# Side chains at the interface of a minibinder and an SIS domain-containing protein

The target is an SIS domain-containing protein from Bacillota.

Target sequence: MLRLKEVYERTIEDTLGLADPETLVSAVEKMSKANIIDIYTSSANLYFAENFQFQMQEINQLVTVPKDDYIKSLTATNSDSSHLAFVVSFGGRGSSMEAFCKILKKNQVPIILLTSTQGNPLTAYADDIIYMASSENHYNKMSSFSTRMTLLYLLDSLYSLYFQLNYDQNLAFKLEAYERMTKTKKE

Starting minibinder sequence: SKERLILAFLALRARDWLMIGLARGVTDPAAIRKLRDDAAKVVRRMIAYDGYSEASKARLRELLDRIEGTDDLEEMIRAMEEVDRIR

Predicted structure:
């Protein structure tokens, strides 16, 4: 029986084994060209998308995370090729997420799909497909520990590569913003 | 600049393999040697890539020497963290 620590370690190993350097670089290149990054996902994945939004905000890259289907639809409808869409969908049940992908394709928005290895019909819409590790483990009945870890790791990897594209600029922006926020505390 | 991003990812991956090894408490000399050799291989590829300045390559050579000169996973990780900052 694996302990939770070992589940996390195995998940990171599996994620690293699935990672394709050219695909991740292609995704980061699209991130660098985008004026706005919109993340389409649901349920617990929204919190990880918001963590990514926060990290990117600290280095002056606008990310949006539309919460409900109306706002997702509005976001996709108003987007264009200056946007980049992340779609996070493990199994790709073809409900509202497919509808958003169709709008994005019509509007020529590049799509990066994060999905499981077990097949997802949304792959038909994706310009890049990043595979998330998925494994059965003893803890699956309690929570999606493995699934959350692979998503967090992949988003952090993308952030790290994006940061490194303009390391000194990004670091300076982050530190200057932090200093501005804390300035009022010294009055 | 595509090749540079691929190298940056490979360096990130090599550092993360080292961190997993450390977290697992790896002490087997053959396992430590493999982790070291895998990290060193990435740094050598970076040195061979013409897109880095001569100053960056000089720094990479210093970091390669640190990686190859130790059996301590923590020191390898510290060196790879500096590799991740090379641009």
């Amino acid at each position: 029986m694996l302990r939770l620590k070992e589940v996390y370690e195995r998940t990171i190993e599996d994620t690293l084994g699935l990672a394709d350097p050219e695909t991740l670089v292609s995704a980061v290149e699209k991130m660098s060209k985008a004026n706005i990054i919109d993340i389409y996902t649901s349920s617990a994945n929204l919190y990880f998308a918001e963590n990514f939004q926060f990290q990117m905000q600290e280095i002056n890259q606008l990310v949006t995370v539309p919460k409900d289907d109306y706002i997702k639809s509005l976001t996709a409808t108003n987007s264009d090729s200056s946007h980049l869409a992340f779609v996070v969908s493990f199994g790709g049940r073809g409900s509202s997420m497919e509808a958003f992908c169709k709008i994005l394709k019509k509007n020529q928005v590049p799509i990066i799909l994060l999905t499981s290895t077990q097949g997802n019909p949304l792959t038909a819409y994706a310009d890049d497909i990043i595979y998330m590790a998925s494994s059965e483990n003893h803890y699956n009945k309690m929570s999606s520990f493995s699934t959350r870890m692979t998503l967090l790791y992949l988003l952090d990897s993308l952030y790290s590569l994006y940061f490194q594209l303009n390391y000194d600029q990004n670091l300076a922006f982050k530190l200057e913003a932090y200093e501005r926020m804390t300035k009022t505390k010294k009055e | 600049s595509k090749e540079r991003l691929i190298l940056a990812f490979l360096a990130l991956r090599a550092r993360d393999w080292l961190m997993i090894g450390l977290a697992r408490g790896v002490t087997d000399p053959a396992a430590i040697r493999k982790l070291r050799d895998d990290a060193a291989k990435v740094v050598r590829r970076m040195i061979a890539y013409d897109g880095y300045s001569e100053a960056s390559k000089a720094r990479l050579r210093e970091l390669l020497d640190r990686i190859e000169g130790t059996d301590d996973l923590e020191e390898m990780i510290r060196a790879m963290e500096e590799v991740d900052r090379i641009r």

Every structure and binding effect described here is a prediction, and nothing has been measured.

## Along the binder's first helix

What happens when the binder's L12, in the first helix, becomes serine? With L12→S, the variant ranks lower than the starting design, which remains the parent sequence. Leucine rests against the target's S157, whereas the serine variant cannot be placed reliably on the target. Serine is small, polar and less inclined to form a helix, so the cost may lie in lost packing, a less stable helix or both.

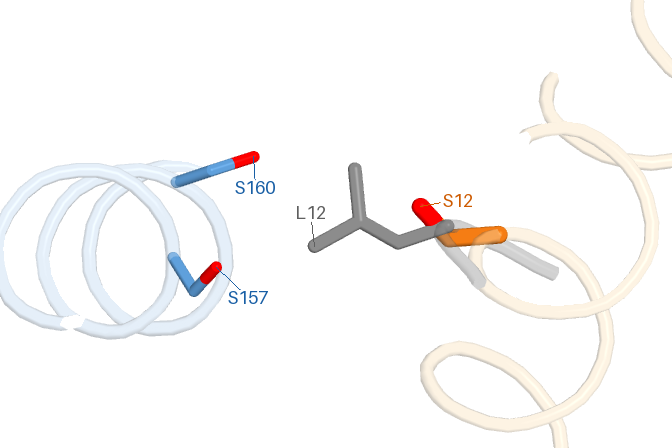
L12→S beside the target's S157 and S160, with the old side chain in gray, the new one in orange and target residues in blue. These views use one predicted model apiece and draw its polar contacts as dashes; a bond that most other predictions lack is treated as absent in the text.

Does it matter if isoleucine gives way to its isomer farther along the helix, as in I20→L? This variant ranks far higher and becomes the parent sequence. Isoleucine contacts the target's I12 and E13, while leucine lies against its E9 and E13. Moving the branch one carbon away from the backbone may fit the nonpolar stems of those glutamates better, and leucine also tends to favor helices. The shift in contacts alone does not explain so large a gain.

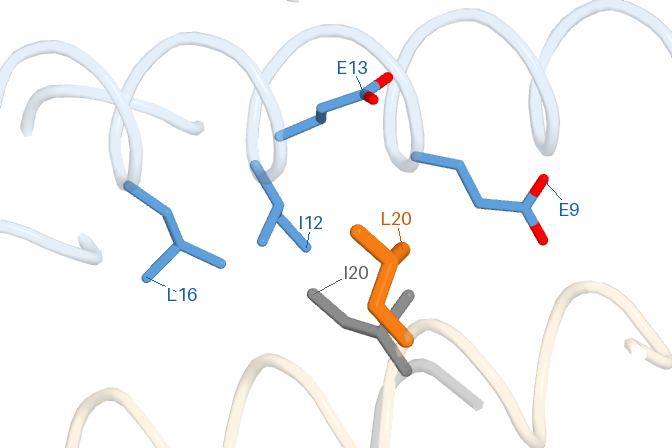
I20→L with the target's E9, I12, E13 and L16.

What about trimming a side chain near the start of the helix with L5→A? The result ranks far lower, so L5 stays. The binder's leucine sits against V25 and L165 of the target, and with alanine no dependable bound arrangement emerges. A lone methyl group is probably too short to cover this hydrophobic patch.

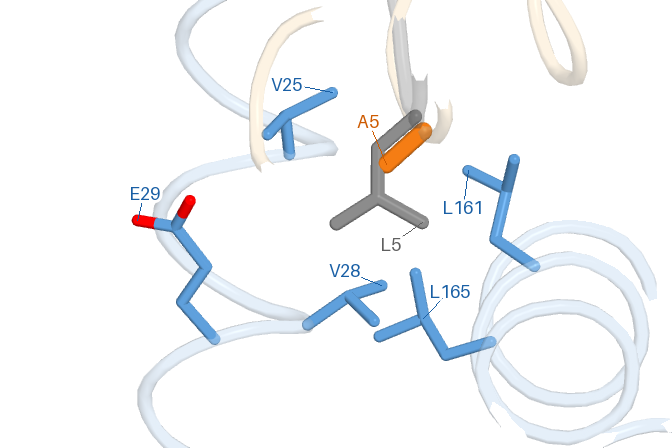
L5→A amid the target's V25, V28, E29, L161 and L165.

## The N-terminal loop and the neighboring turns

How does the binder fare with K2→R in its opening loop and A8→I in the helix? Together they rank higher, and both enter the parent sequence. Lysine only grazes the target's E22, V25 and E29. Arginine forms salt bridges with E22 and E29, donates a hydrogen bond to the backbone of E22 and leans on V25. At binder position 8, alanine hardly reaches the target's L161 and Q164, while isoleucine settles against Q164. Either substitution could help, and this variant cannot divide the credit.

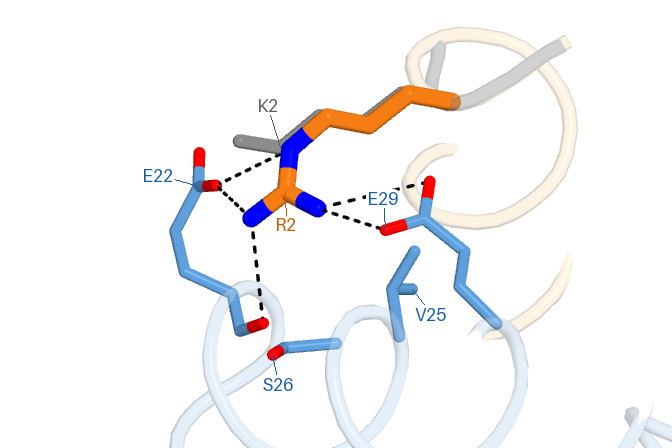
K2→R with the target's E22, V25, S26 and E29.

Suppose that arginine now becomes threonine: what does R2→T do? It ranks far lower, and the parent sequence keeps R2. Threonine makes a hydrogen bond to the target's E29 but gives up the salt bridges, the bond to the E22 backbone and the contact with V25. Elsewhere, the binder's R13 gains contact with the target's L16, and the binder's A23 loses its backbone hydrogen bond to the target's K5. A short, neutral side chain seems unable to span the acidic patch as arginine does.

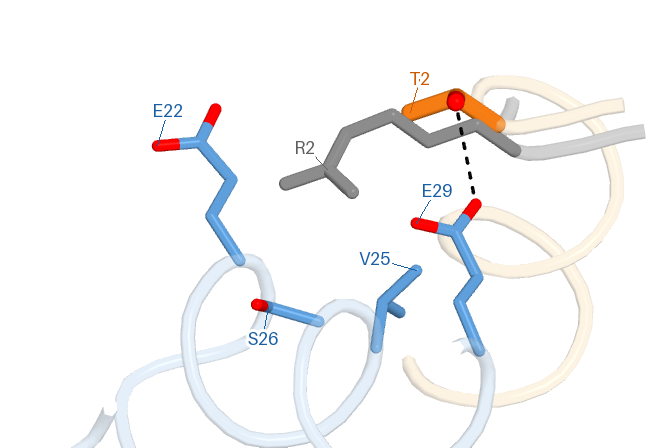
R2→T near E22, V25, S26 and E29 of the target.

What does a large aromatic ring bring to the helix in I6→W? The variant ranks far lower and is set aside. Isoleucine touches the target's V25, whereas tryptophan lies against P21. The binder's L5 picks up the target's V28, but its R2 loses the hydrogen bond to the target's E22 backbone. One reading is that the rigid ring shifts how this end of the helix is seated.

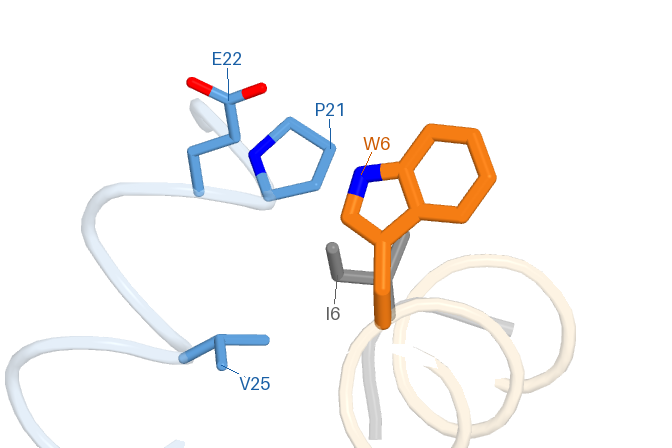
I6→W beside the target's P21, E22 and V25.

And a smaller ring, I6→F, combined with A23→T toward the other end of the helix? This pair also ranks far lower, and neither substitution is kept. Phenylalanine reaches the target's P21 and E22 as well as V25. Threonine retains the backbone hydrogen bond to the target's K5 and adds a hydrogen bond to E9. Meanwhile, binder R2 loses its bond to the target's E22 backbone, and binder F9 parts from the target's A19. The result fits a poor tolerance for rings at position 6, though T23 may share the blame.

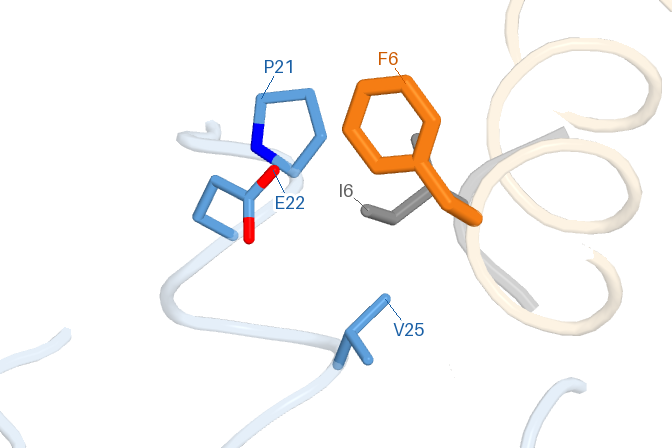
I6→F with the target's P21, E22 and V25.

## The middle of the helix and the contacts on either side

How does tyrosine compare with arginine in the middle of the helix? R13→Y ranks far lower, leaving the parent sequence as it is. Arginine donates a hydrogen bond to the backbone of the target's A19. Tyrosine instead nestles among the target's L16, A19 and Y153 and forms a hydrogen bond to S157. These contacts look reasonable and do not explain the drop, although a stiff ring may be harder to accommodate than a flexible chain.

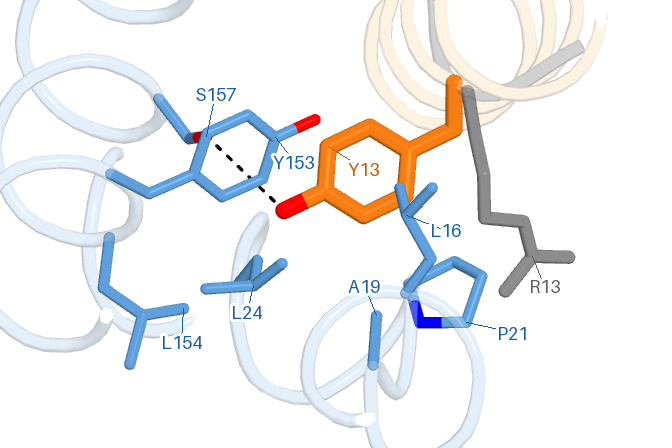
R13→Y among target residues including L16, A19, Y153 and S157.

What follows from reversing the charge in the binder's opening loop with R2→E? The variant ranks far lower, so arginine is retained. Glutamate only skims the target's V25 and E29, with none of arginine's salt bridges or its hydrogen bond to the E22 backbone. Repulsion from the target's E22 and E29 probably adds to the cost of those lost interactions.

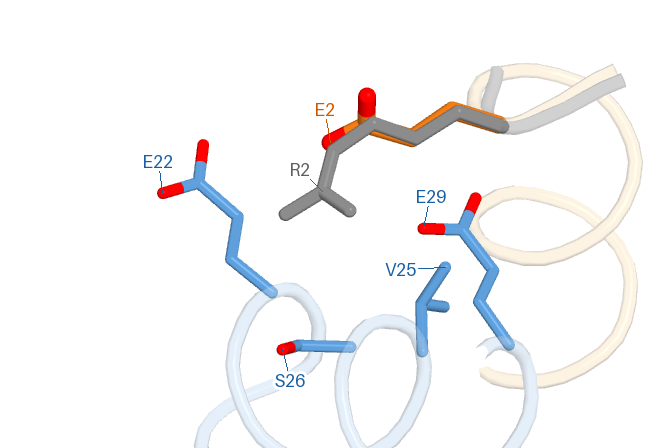
R2→E with the target's E22, V25, S26 and E29.

Back at binder position 12, what is the effect of L12→M? Methionine ranks higher and joins the parent sequence. Although L12 touches the target's S157 in the starting design, it has no consistent partner just before this substitution. Methionine reaches the target's S160. Its longer, unbranched chain plausibly closes a gap while preserving the nonpolar, helix-friendly character that serine lacks at this position.

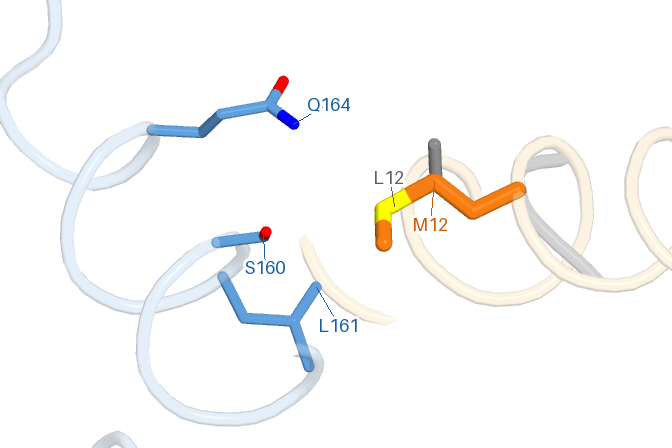
L12→M beside the target's S160, L161 and Q164.

Where does a variant land with both I6→K and F9→W in the helix? It ranks about level with the parent sequence and is not carried forward. Lysine trades isoleucine's contact with the target's V25 for P21 and E22, forming a salt bridge with the latter. Tryptophan keeps phenylalanine's contacts with the target's P21, L24 and L161, drops A19 and adds L16 and S157.

The binder's L5 also gains the target's V28 and L161. Against that, binder R2 and R13 lose their hydrogen bonds to the target backbone, and binder D16 loses contact with the target's L16. Gains and losses may roughly cancel.

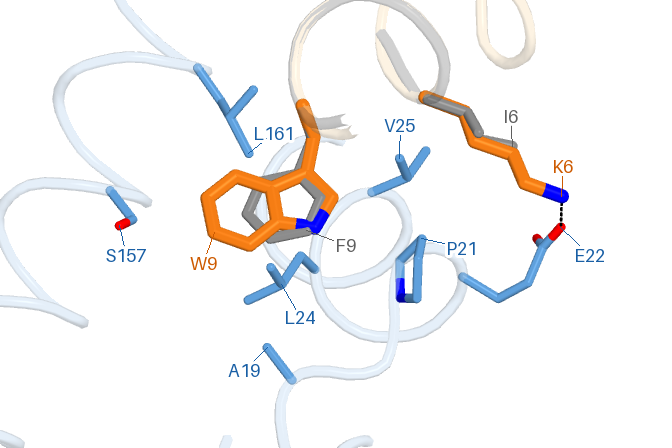
F9→W and I6→K with the target's A19, P21, E22, L24, V25, S157 and L161.

## The chain ends and the face of the helix

What if A23→L enlarges a helix residue while R87→A shortens the binder's C-terminal side chain? The combination ranks far lower, and both are dropped. A23 makes a backbone hydrogen bond to the target's K5, but leucine only brushes K5 and E9. R87 rests on the target's Y167, while alanine there finds no lasting partner. Binder F9 and R13 gain contacts with the target's L16, including a hydrogen bond from R13 to its backbone, and binder W17 loses the target's E13. Either substitution, or both, could be responsible.

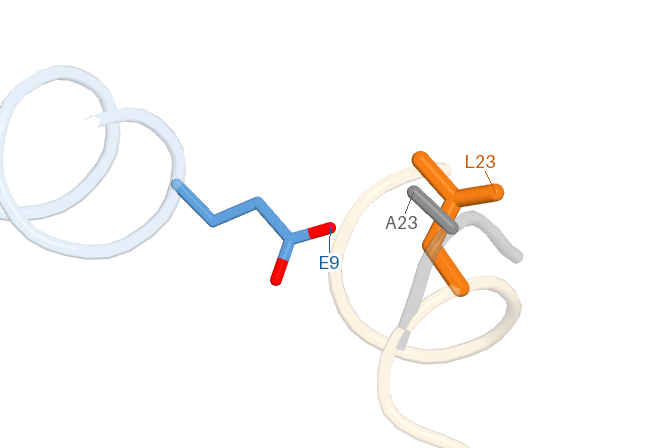
A23→L next to the target's E9.

How does glutamine, polar and fairly long, serve in the binder's opening loop? R2→Q ranks lower, and R2 stays. Arginine's salt bridges and hydrogen bond give way to glancing contact with the target's V25 and E29, although binder M12 gains the target's L161. Taken with threonine and glutamate, this suggests that the site favors reach combined with positive charge.

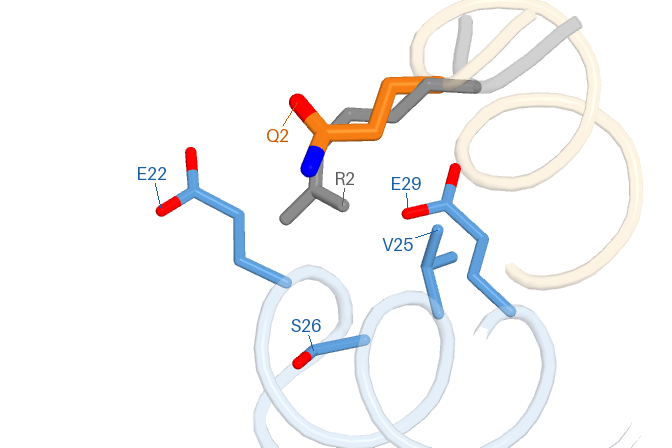
R2→Q near the target's E22, V25, S26 and E29.

What does I6→K do on its own? The ranking is essentially unchanged, and the parent sequence keeps isoleucine. Lysine again exchanges the target's V25 for contact with P21 and E22 and a salt bridge to E22, apparently an even trade. Since the variant that also carries F9→W ranks about level too, tryptophan at binder position 9 appears tolerated, at least alongside K6.

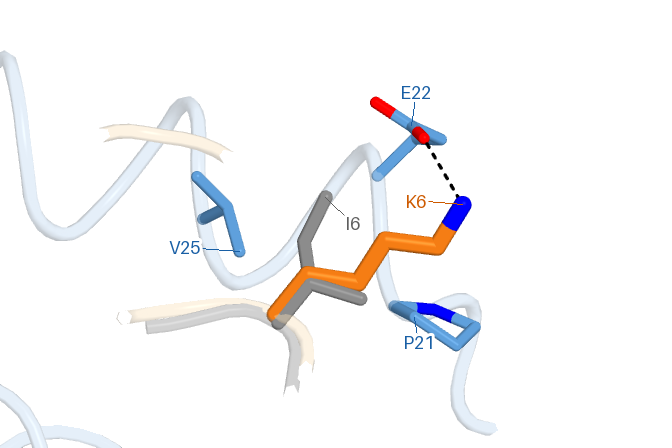
I6→K with the target's P21, E22 and V25.

What happens when R13→M removes a charge from the helix but keeps a flexible chain? This variant ranks about the same and is not adopted. Methionine replaces the hydrogen bond to the target's A19 backbone with nonpolar contact against L16 and A19, while binder R2 slips off the target's V25. Neither the charge nor the hydrogen bond at position 13 seems essential, which points to shape as the likelier trouble with tyrosine.

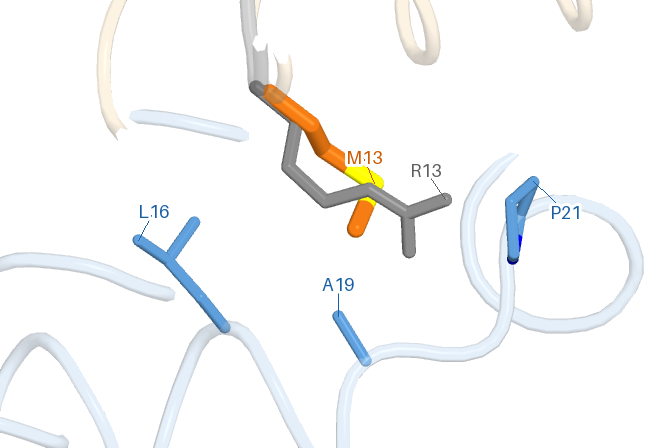
R13→M beside the target's L16, A19 and P21.

How do rings at opposite ends of the binder fare, with L5→F in the helix and R87→H at the C-terminus? The pair ranks far lower, and the parent sequence stands. Phenylalanine meets the target's V25 and L165 just as leucine does, and histidine, like arginine, meets Y167. Binder M12 gains the target's L161, and binder F9 loses the target's A19. Such modest differences do not account for the large drop, and neither substitution can be singled out.

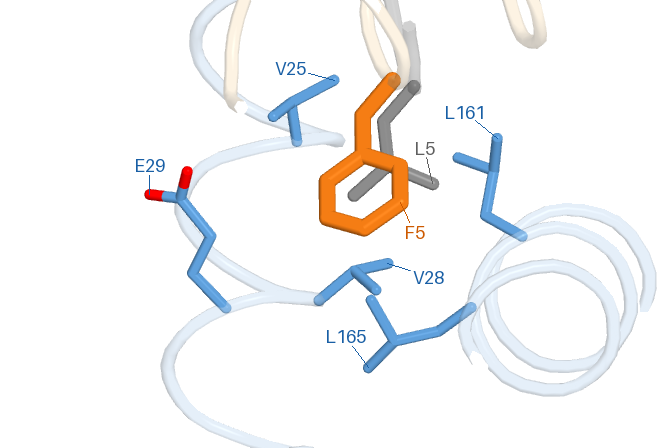
L5→F amid the target's V25, V28, E29, L161 and L165.

## The interface as a whole

The best design carries K2→R, A8→I, L12→M and I20→L. It ranks far higher than the starting design, and its interface is predicted with confidence.

Its sequence is: SRERLILIFLAMRARDWLMLGLARGVTDPAAIRKLRDDAAKVVRRMIAYDGYSEASKARLRELLDRIEGTDDLEEMIRAMEEVDRIR

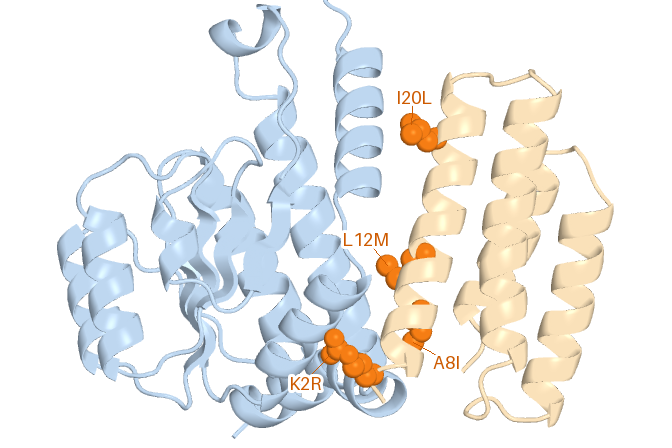
The whole final complex, with the target in pale blue, the binder in pale orange and the side chains that differ from the start as orange spheres.

So what does this target want from a binder? The predictions favor a helix with a largely hydrophobic face, preceded by an arginine at position 2 that can reach the target's E22 and E29. They favor leucine at binder position 5 against the target's V25 and L165, methionine at 12 against S160, and especially leucine over isoleucine at 20 against E9 and E13.

The binder's I8, F9, L10 and W17 fill out that face, with F9 on the patch formed by the target's A19, P21, L24 and L161. In the modelled complex, binder D16, A23 and R24 make polar links to the target's Y153, K5 and E13 respectively, and binder R87 lies on the target's Y167, though no variant isolates their worth.

There is some freedom at binder position 6, which accepts isoleucine or lysine, and at 13, which accepts arginine or methionine. The predictions argue against bulky rings at those positions, against shrinking the side chains at 5 or 12, and against neutral or acidic replacements for R2. They also disfavor the pairs A23→L with R87→A and L5→F with R87→H. Throughout, a side chain's shape and reach appear to matter more to predicted binding than how many target residues it touches.